Target, a ferredoxin family protein from Acidithiobacillus: MPHVITENCIMCRYGSCVDVCPVVCFHEGPNFMTIDPAECVDCGICVNACEANAIFPAAQLPPSLAHYQRLNEALSAVWPLVIEASGPLTDADAWNGAIGKLQHLVGRMNHSGG

Starting nanobody: QVQLQESGGGLVQAGGSLRLSCAASGQTFGINYMGWFRQAPGKEREFVALILWPTGKTYYADSVQGRFTISRDNAETTVYLQMNSLKPEDTAVYYCAAQQLLGEGRRRATRYWGQGTQVTVSS

Predicted starting complex, target first:
């Protein structure tokens, strides 16, 4: 079972997960990061690296976050694969721990709120 | 394409050792890592160990840390898994895997699998 990035990454996108991952499996969106389940080796190293504590093994995904498993897979198919993260969003620390963030997810790189 | 050929599996008593080999052939440029996964009957395939090809850095699953050692031969694009202090729980089909990164900026990833080699650890 792969690892899954969940809601608290939205608006934060710290990117430390990319830095510690031994393989190339992360895809970067405008305000979120996803793990491609076809490339993840399920080693778990990224869990403790994430400042947003947003990463879970799929087998331990809380029920309230279960929809992020499919969301990671779907967005990994359309977002660019990254070797080096772009860095934290400007207001990442202010958004870390905020609730109800799914409404803020930007679905495409060039969407302006649409 | 990349082809992976495993060898070295077999039957061994608990506490014993085995060494697996996996040779990569074909278009092997762009390999980022080679490594091992395993699948026991009725279980999902799980990560065992990998070695990054550019740097030689190694990573292990917690269940094998300290007992298994992954190594490589750069000249032949071959990876080895030395398995010591084997337990019945290590019984599985062991699969070699490689990740190849191609294209501009190495942004296209493909993972390849070998056919698998059986390791059986008797109590």
């Amino acid at each position: 079972m792969p690892h899954v990035i969940t809601e608290n990454c939205i608006m934060c996108r710290y990117g430390s997960c990319v830095d510690v991952c031994p393989v190339v499996c992360f895809h970067e969106g405008p305000n979120f990061m996803t793990i491609d389940p076809a490339e993840c080796v399920d080693c778990g190293i990224c869990v403790n690296a994430c400042e947003a504590n947003a990463i879970f093994p799929a087998a331990q995904l809380p029920p309230s976050l279960a929809h992020y498993q499919r969301l990671n897979e779907a967005l990994s198919a359309v977002w660019p694969l990254v070797i080096e993260a772009s860095g934290p969003l400007t207001d990442a620390d202010a958004w870390n721990g905020a609730i109800g963030k799914l409404q803020h997810l930007v679905g495409r790189m060039n969407h302006s709120g649409g | 394409q990349v082809q992976l050929q495993e060898s070295g599996g077999g039957l061994v008593q608990a506490g014993g050792s085995l060494r697996l080999s996996c040779a990569a052939s074909g278009q092997t440029f762009g390999i980022n890592y080679m490594g091992w996964f395993r699948q026991a009957p009725g279980k999902e395939r799980e990560f065992v160990a990998l070695i990054l090809w550019p740097t030689g850095k190694t990573y292990y699953a917690d269940s094998v840390q300290g007992r298994f050692t992954i190594s490589r031969d750069n000249a032949e694009t071959t990876v080895y898994l030395q398995m010591n202090s084997l337990k019945p729980e290590d019984t599985a089909v062991y699969y070699c895997a490689a990740q190849q990164l191609l294209g501009e900026g190495r942004r296209r990833a493909t993972r390849y699998w070998g056919q698998g080699t059986q390791v059986t650890v008797s109590s």

The site combines a largely hydrophobic target stretch, Val20 to Val24, with Glu39, Val41, Ile45 and a loop bearing Pro80, Leu81 and Ile83. At the start, the binder's CDR1 meets target Val23 and Val41, CDR2 covers Pro22, and CDR3 reaches Val24, Glu39 and Ile83. Residues are numbered sequentially along each chain, without an antibody scheme. All structures and binding outcomes here come from computational prediction, not measurement. Substitutions are in the binder, and each design is compared with the parent, the best design so far.

With Asn32Trp+Leu50Met+Arg106Leu, predicted binding is improved. In CDR1, Asn32 only grazes the target, whereas Trp32 lies against its Val23 and Val24 and hydrogen-bonds to its Pro22 backbone. Met50 in CDR2 keeps target Pro22 and Val41 and adds Val23, while Leu106 in CDR3 gives up the arginine's contact with target Ile83. Better coverage of the hydrophobic stretch is a plausible cause, though no single substitution can take the credit. This becomes the parent.

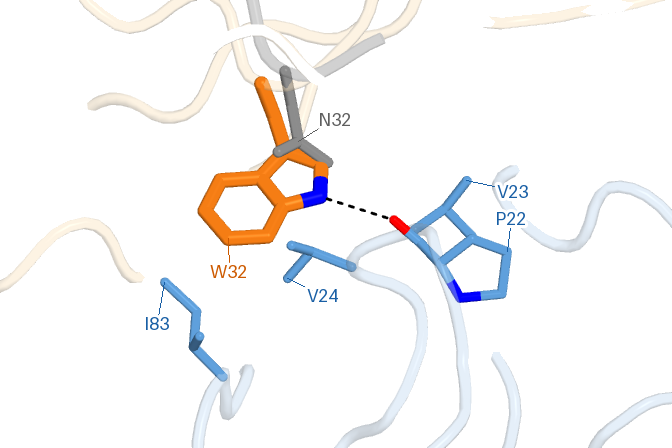
Asn32Trp beside target Pro22, Val23, Val24 and Ile83, with the old side chain gray, the new one orange and the target blue. In every panel, a dashed line is a polar contact in that particular model; the text counts only contacts that most of the models share.

Thr110Trp is expected to hurt badly. The parent's Thr110, in CDR3, makes only glancing contact with target Glu39, and the variant cannot be placed reliably. An indole may be too bulky here.

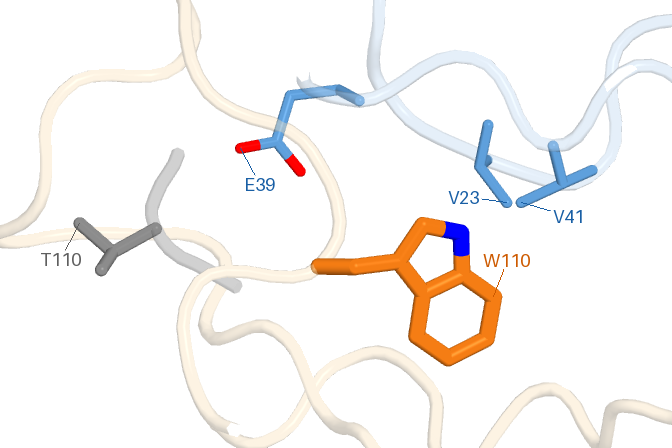
Thr110Trp overlaid on the parent's pose, near target Val23, Glu39 and Val41.

Trp32Phe+Met50Phe+Arg107Glu ranks far worse, with no dependable binding geometry. Phenylalanine lacks the ring NH that could supply Trp32's hydrogen bond to target Pro22, and it is stiffer than methionine at 50. Glu107 reverses a CDR3 charge near target Pro80 and Leu81. Any of these could be responsible.

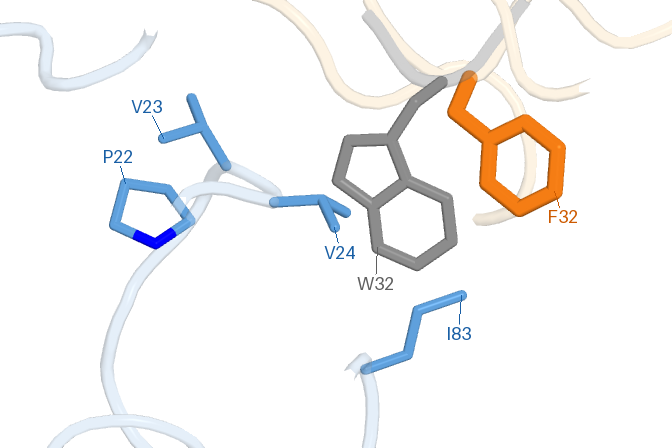
Trp32Phe overlaid on the parent's pose, near target Pro22, Val23, Val24 and Ile83.

For Tyr33Ile, the predicted effect is strongly negative. Tyr33 in CDR1 rests against target Val23, and the isoleucine variant has no well-defined placement. Hydrophobicity alone is apparently insufficient; branching close to the backbone may fit poorly.

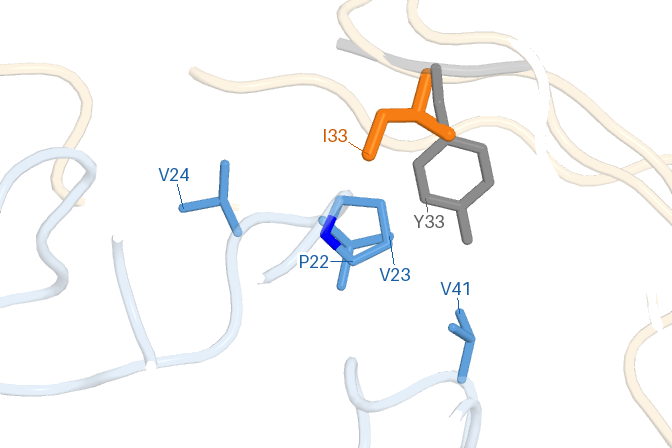
Tyr33Ile overlaid on the parent's pose, near target Pro22, Val23, Val24 and Val41.

Arg111Gly lowers predicted affinity. Arg111 in CDR3 hydrogen-bonds to the target's Ala38 backbone and lies along Glu39, while glycine retains only a faint contact with Glu39. A long, positive hydrogen-bond donor seems to suit this acidic spot.

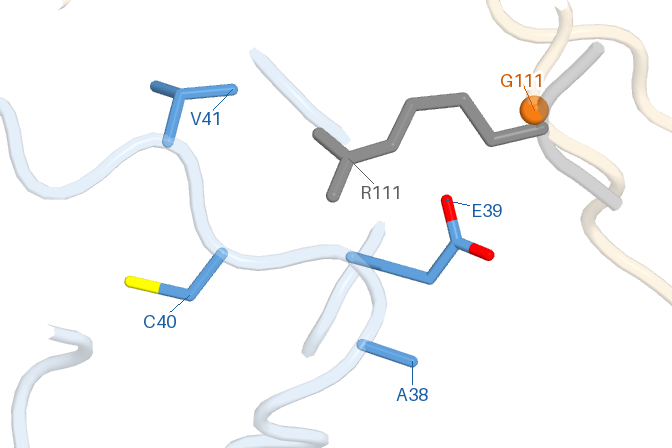
Arg111Gly beside target Ala38, Glu39, Cys40 and Val41.

Predicted binding is sharply reduced by Tyr59Ser+Arg108Lys+Ala109Ile, and the complex becomes uncertain. Serine removes the CDR2 ring covering target Pro22 and Ile45. In CDR3, lysine preserves a charge at the fringe of target Leu81, and isoleucine adds bulk next to Glu39. The lost ring and the added bulk are both suspects.

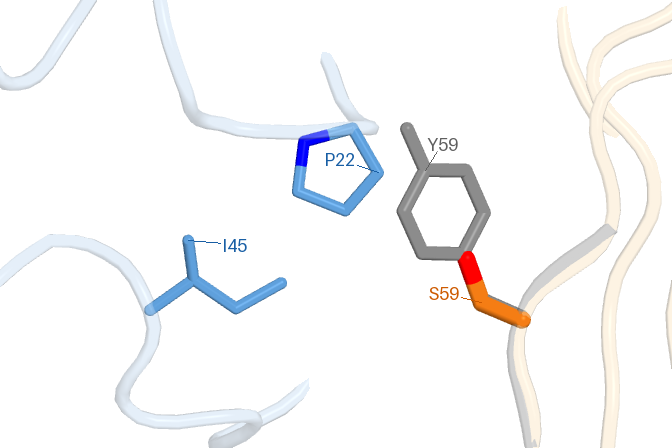
Tyr59Ser overlaid on the parent's pose, near target Pro22 and Ile45.

Tyr59Glu+Thr110Leu ranks far below the parent. Glu59 loses target Ile45 and only skims Pro22, while Leu110 stays as marginal to Glu39 as threonine is. Binder Arg111 gains a hydrogen bond to the target's Cys40 backbone. A carboxylate is probably a poor cover for the nonpolar surface under Tyr59, although the leucine may also contribute.

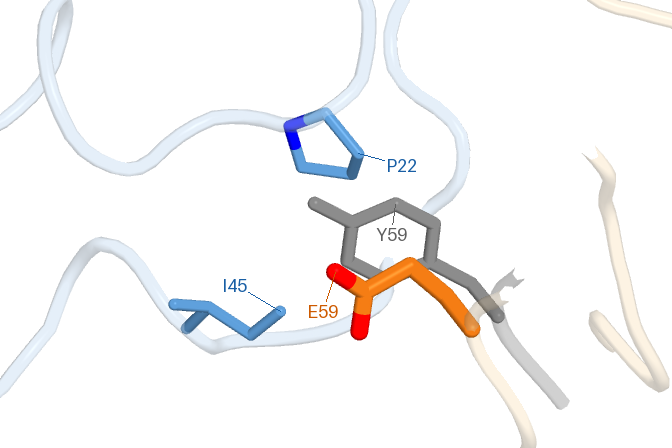
Tyr59Glu beside target Pro22 and Ile45.

Arg107Leu is expected to help. The arginine only brushes target Pro80 and Leu81, but leucine settles against Leu81 and Ile83, plausibly a better match for these aliphatic side chains. Binder Glu44 and Arg111 also gain hydrogen bonds to the backbones of target Met1 and Glu39, respectively, while Trp32 loses target Val23. This design is the new parent.

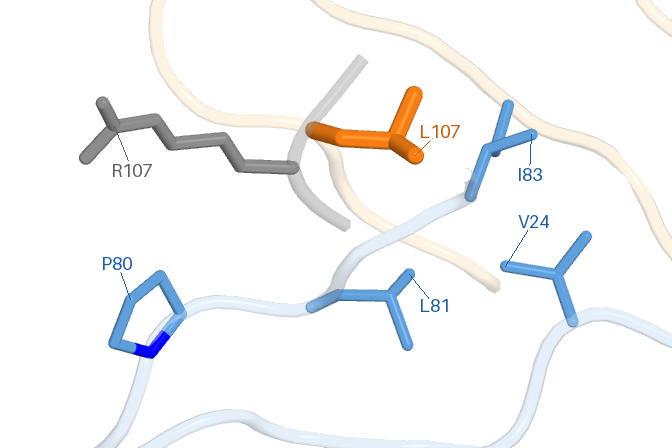
Arg107Leu beside target Val24, Pro80, Leu81 and Ile83.

With Ala109Met, predicted affinity is much lower. Both side chains touch target Glu39, but its partners change: binder Gln99 loses its hydrogen bond and Arg111 gains a salt bridge. The larger residue may disturb the polar arrangement around the glutamate.

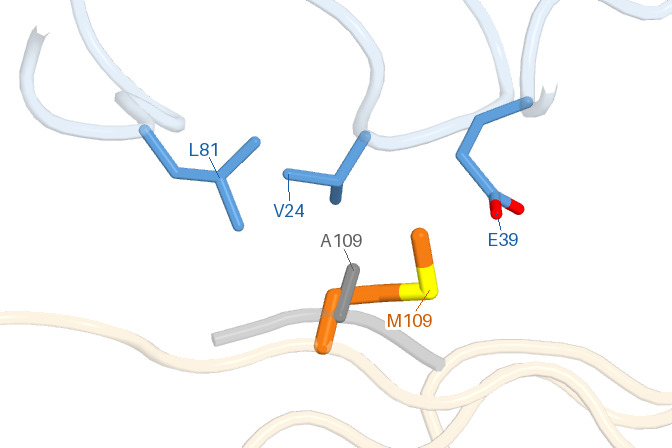
Ala109Met beside target Val24, Glu39 and Leu81.

Leu52Ile+Leu101Val+Ala109Met also has a strongly negative predicted effect. Ile52 in CDR2 and Val101 in CDR3 keep the leucines' contacts with target Pro22 and Val24. Met109 adds target Leu81 and the Arg111 salt bridge appears again, but binder Glu44 loses target Met1 and Met50 loses Val41. Since Ala109Met alone fares so poorly, it is the likeliest cause.

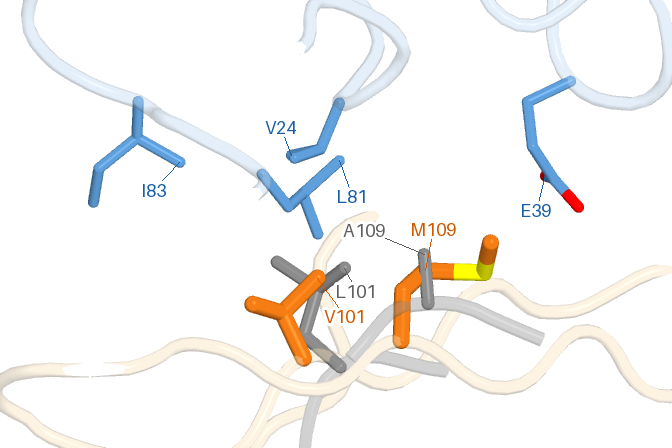
Ala109Met and Leu101Val beside target Val24, Glu39, Leu81 and Ile83.

The reversion Leu106Arg leaves predicted binding essentially unchanged. Leu106 has no persistent target contact in this parent. Arginine hydrogen-bonds to the backbone of target Val78 and Trp79, while binder Arg111 loses its bond to the Glu39 backbone. These changes may cancel, and the parent keeps leucine.

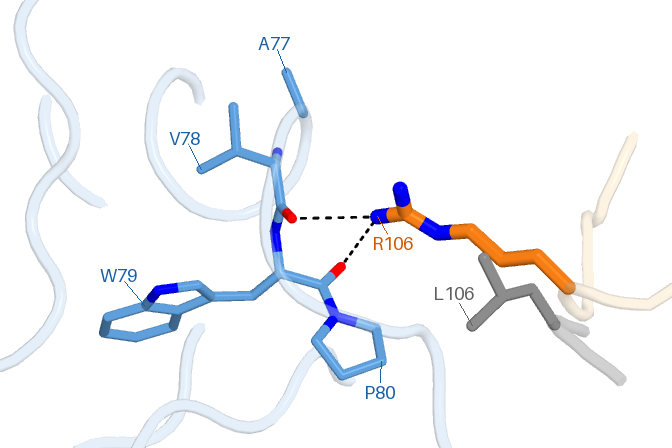
Leu106Arg beside target Ala77, Val78, Trp79 and Pro80.

Leu107Phe+Thr110Trp ranks far worse and yields no trustworthy complex. Phenylalanine replaces the leucine that fits against target Leu81 and Ile83, and tryptophan again adds bulk near Glu39. Thr110Trp gives a similar result alone, so little can be concluded about Phe107.

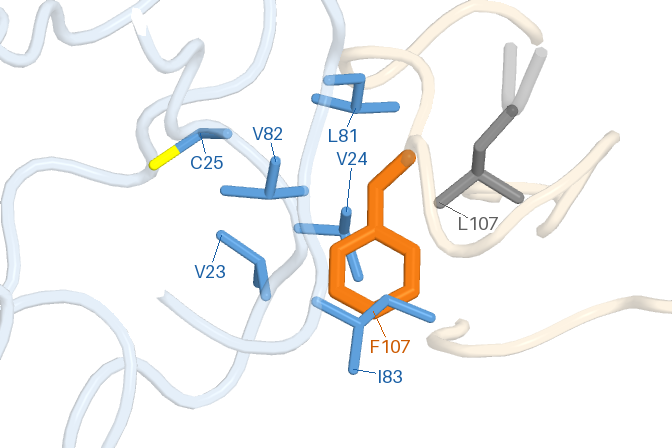
Leu107Phe overlaid on the parent's pose, near target Val23, Val24, Cys25, Leu81, Val82 and Ile83.

Trp32Asn+Glu104Tyr+Leu107Gly greatly reduces predicted binding. Asn32 gives up the hydrogen bond to target Pro22 and close contact with Val24. Gly107 loses target Ile83 and scarcely reaches Leu81, and binder Glu44 loses its bond to target Met1. Neither residue at CDR3 position 104 engages the target consistently, so stripping two hydrophobic contact points is the likely explanation.

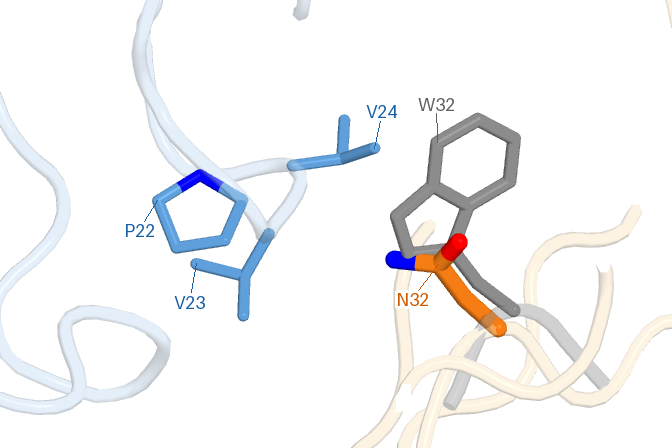
Trp32Asn beside target Pro22, Val23 and Val24.

Predicted affinity is lower for Arg111Gln. Arginine's hydrogen bonds with target Ala38 and Glu39 give way to slight contact, and binder Phe47 loses target Val41. Together with the glycine result, this suggests that reach and positive charge matter beyond simple polarity.

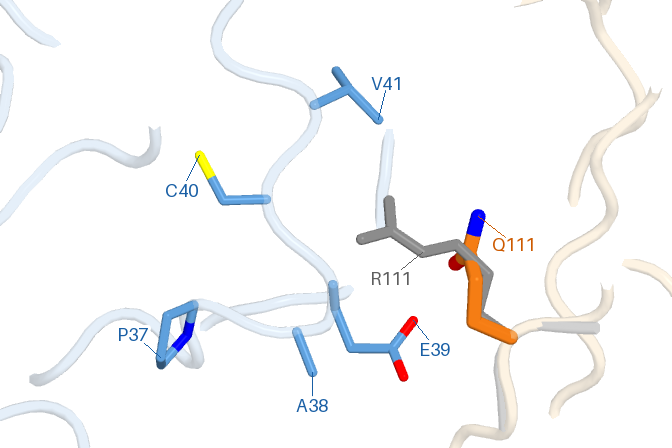
Arg111Gln beside target Pro37, Ala38, Glu39, Cys40 and Val41.

Tyr33Asn+Leu101Val ranks better. Asn33 trades tyrosine's contact with target Val23 for a hydrogen bond to the Pro22 backbone, and Val101 stays on Val24. Binder Trp32 loses its own bond to Pro22 but reaches target Ile83, and Tyr59 extends over target Val20 and Cys21. Binder Met50 and Glu44 lose close contact with target Val23 and Met1, respectively. A small amide may allow a closer fit while supplying a bond that isoleucine cannot, though the two substitutions are not separated. Both carry forward into the parent.

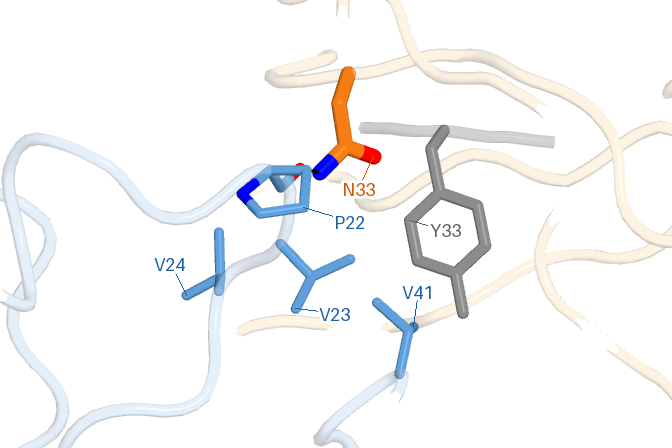
Tyr33Asn beside target Pro22, Val23, Val24 and Val41.

Met50Leu+Ala109Met+Arg111Lys is expected to hurt severely, and its placement is unresolved. In the parent, Met50 touches target Pro22, Ala109 touches Val24, and Arg111 holds Glu39 through a salt bridge and a backbone hydrogen bond. Lysine keeps the charge but offers less scope for hydrogen bonding. Ala109Met could account for the drop by itself, leaving the other two unjudged.

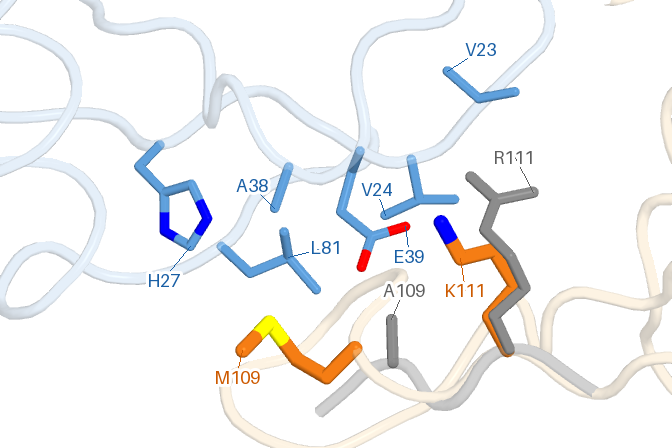
Arg111Lys and Ala109Met overlaid on the parent's pose, near target Val23, Val24, His27, Ala38, Glu39 and Leu81.

The best design overall carries Asn32Trp+Tyr33Asn+Leu50Met+Leu101Val+Arg106Leu+Arg107Leu. It ranks far better than the start, and its interface is modelled with confidence.

Final nanobody: QVQLQESGGGLVQAGGSLRLSCAASGQTFGIWNMGWFRQAPGKEREFVAMILWPTGKTYYADSVQGRFTISRDNAETTVYLQMNSLKPEDTAVYYCAAQQVLGEGLLRATRYWGQGTQVTVSS

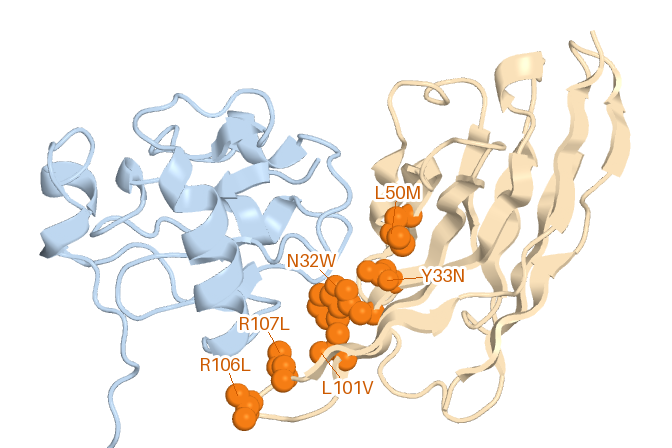
The whole final complex, target pale blue and binder pale orange, with side chains that differ from the start as orange spheres.

For this target, the predictions favor broad hydrophobic coverage with a few well-placed polar groups. Binder Leu107 suits target Leu81 and Ile83, and Trp32 spans Val24 and Ile83. Tyr59 provides an aromatic cover for target Val20 to Pro22 and Ile45, with Met50 and Leu52 also on Pro22 and framework Phe37 and Phe47 on Val41. The favored pairing of Asn33 and Val101 bonds to the target's Pro22 backbone and keeps Val24 covered. The support for positions 32, 50, 59 and 101 comes only from combined substitutions.

Around target Glu39, the predictions favor arginine at binder position 111 and alanine at 109, with Gln99 hydrogen-bonding to both the glutamate and the Val24 backbone. Position 106 accepts leucine or arginine. They argue against isoleucine at 33, methionine at 109, tryptophan at 110 and glycine or glutamine at 111, and, less conclusively, against serine or glutamate at 59.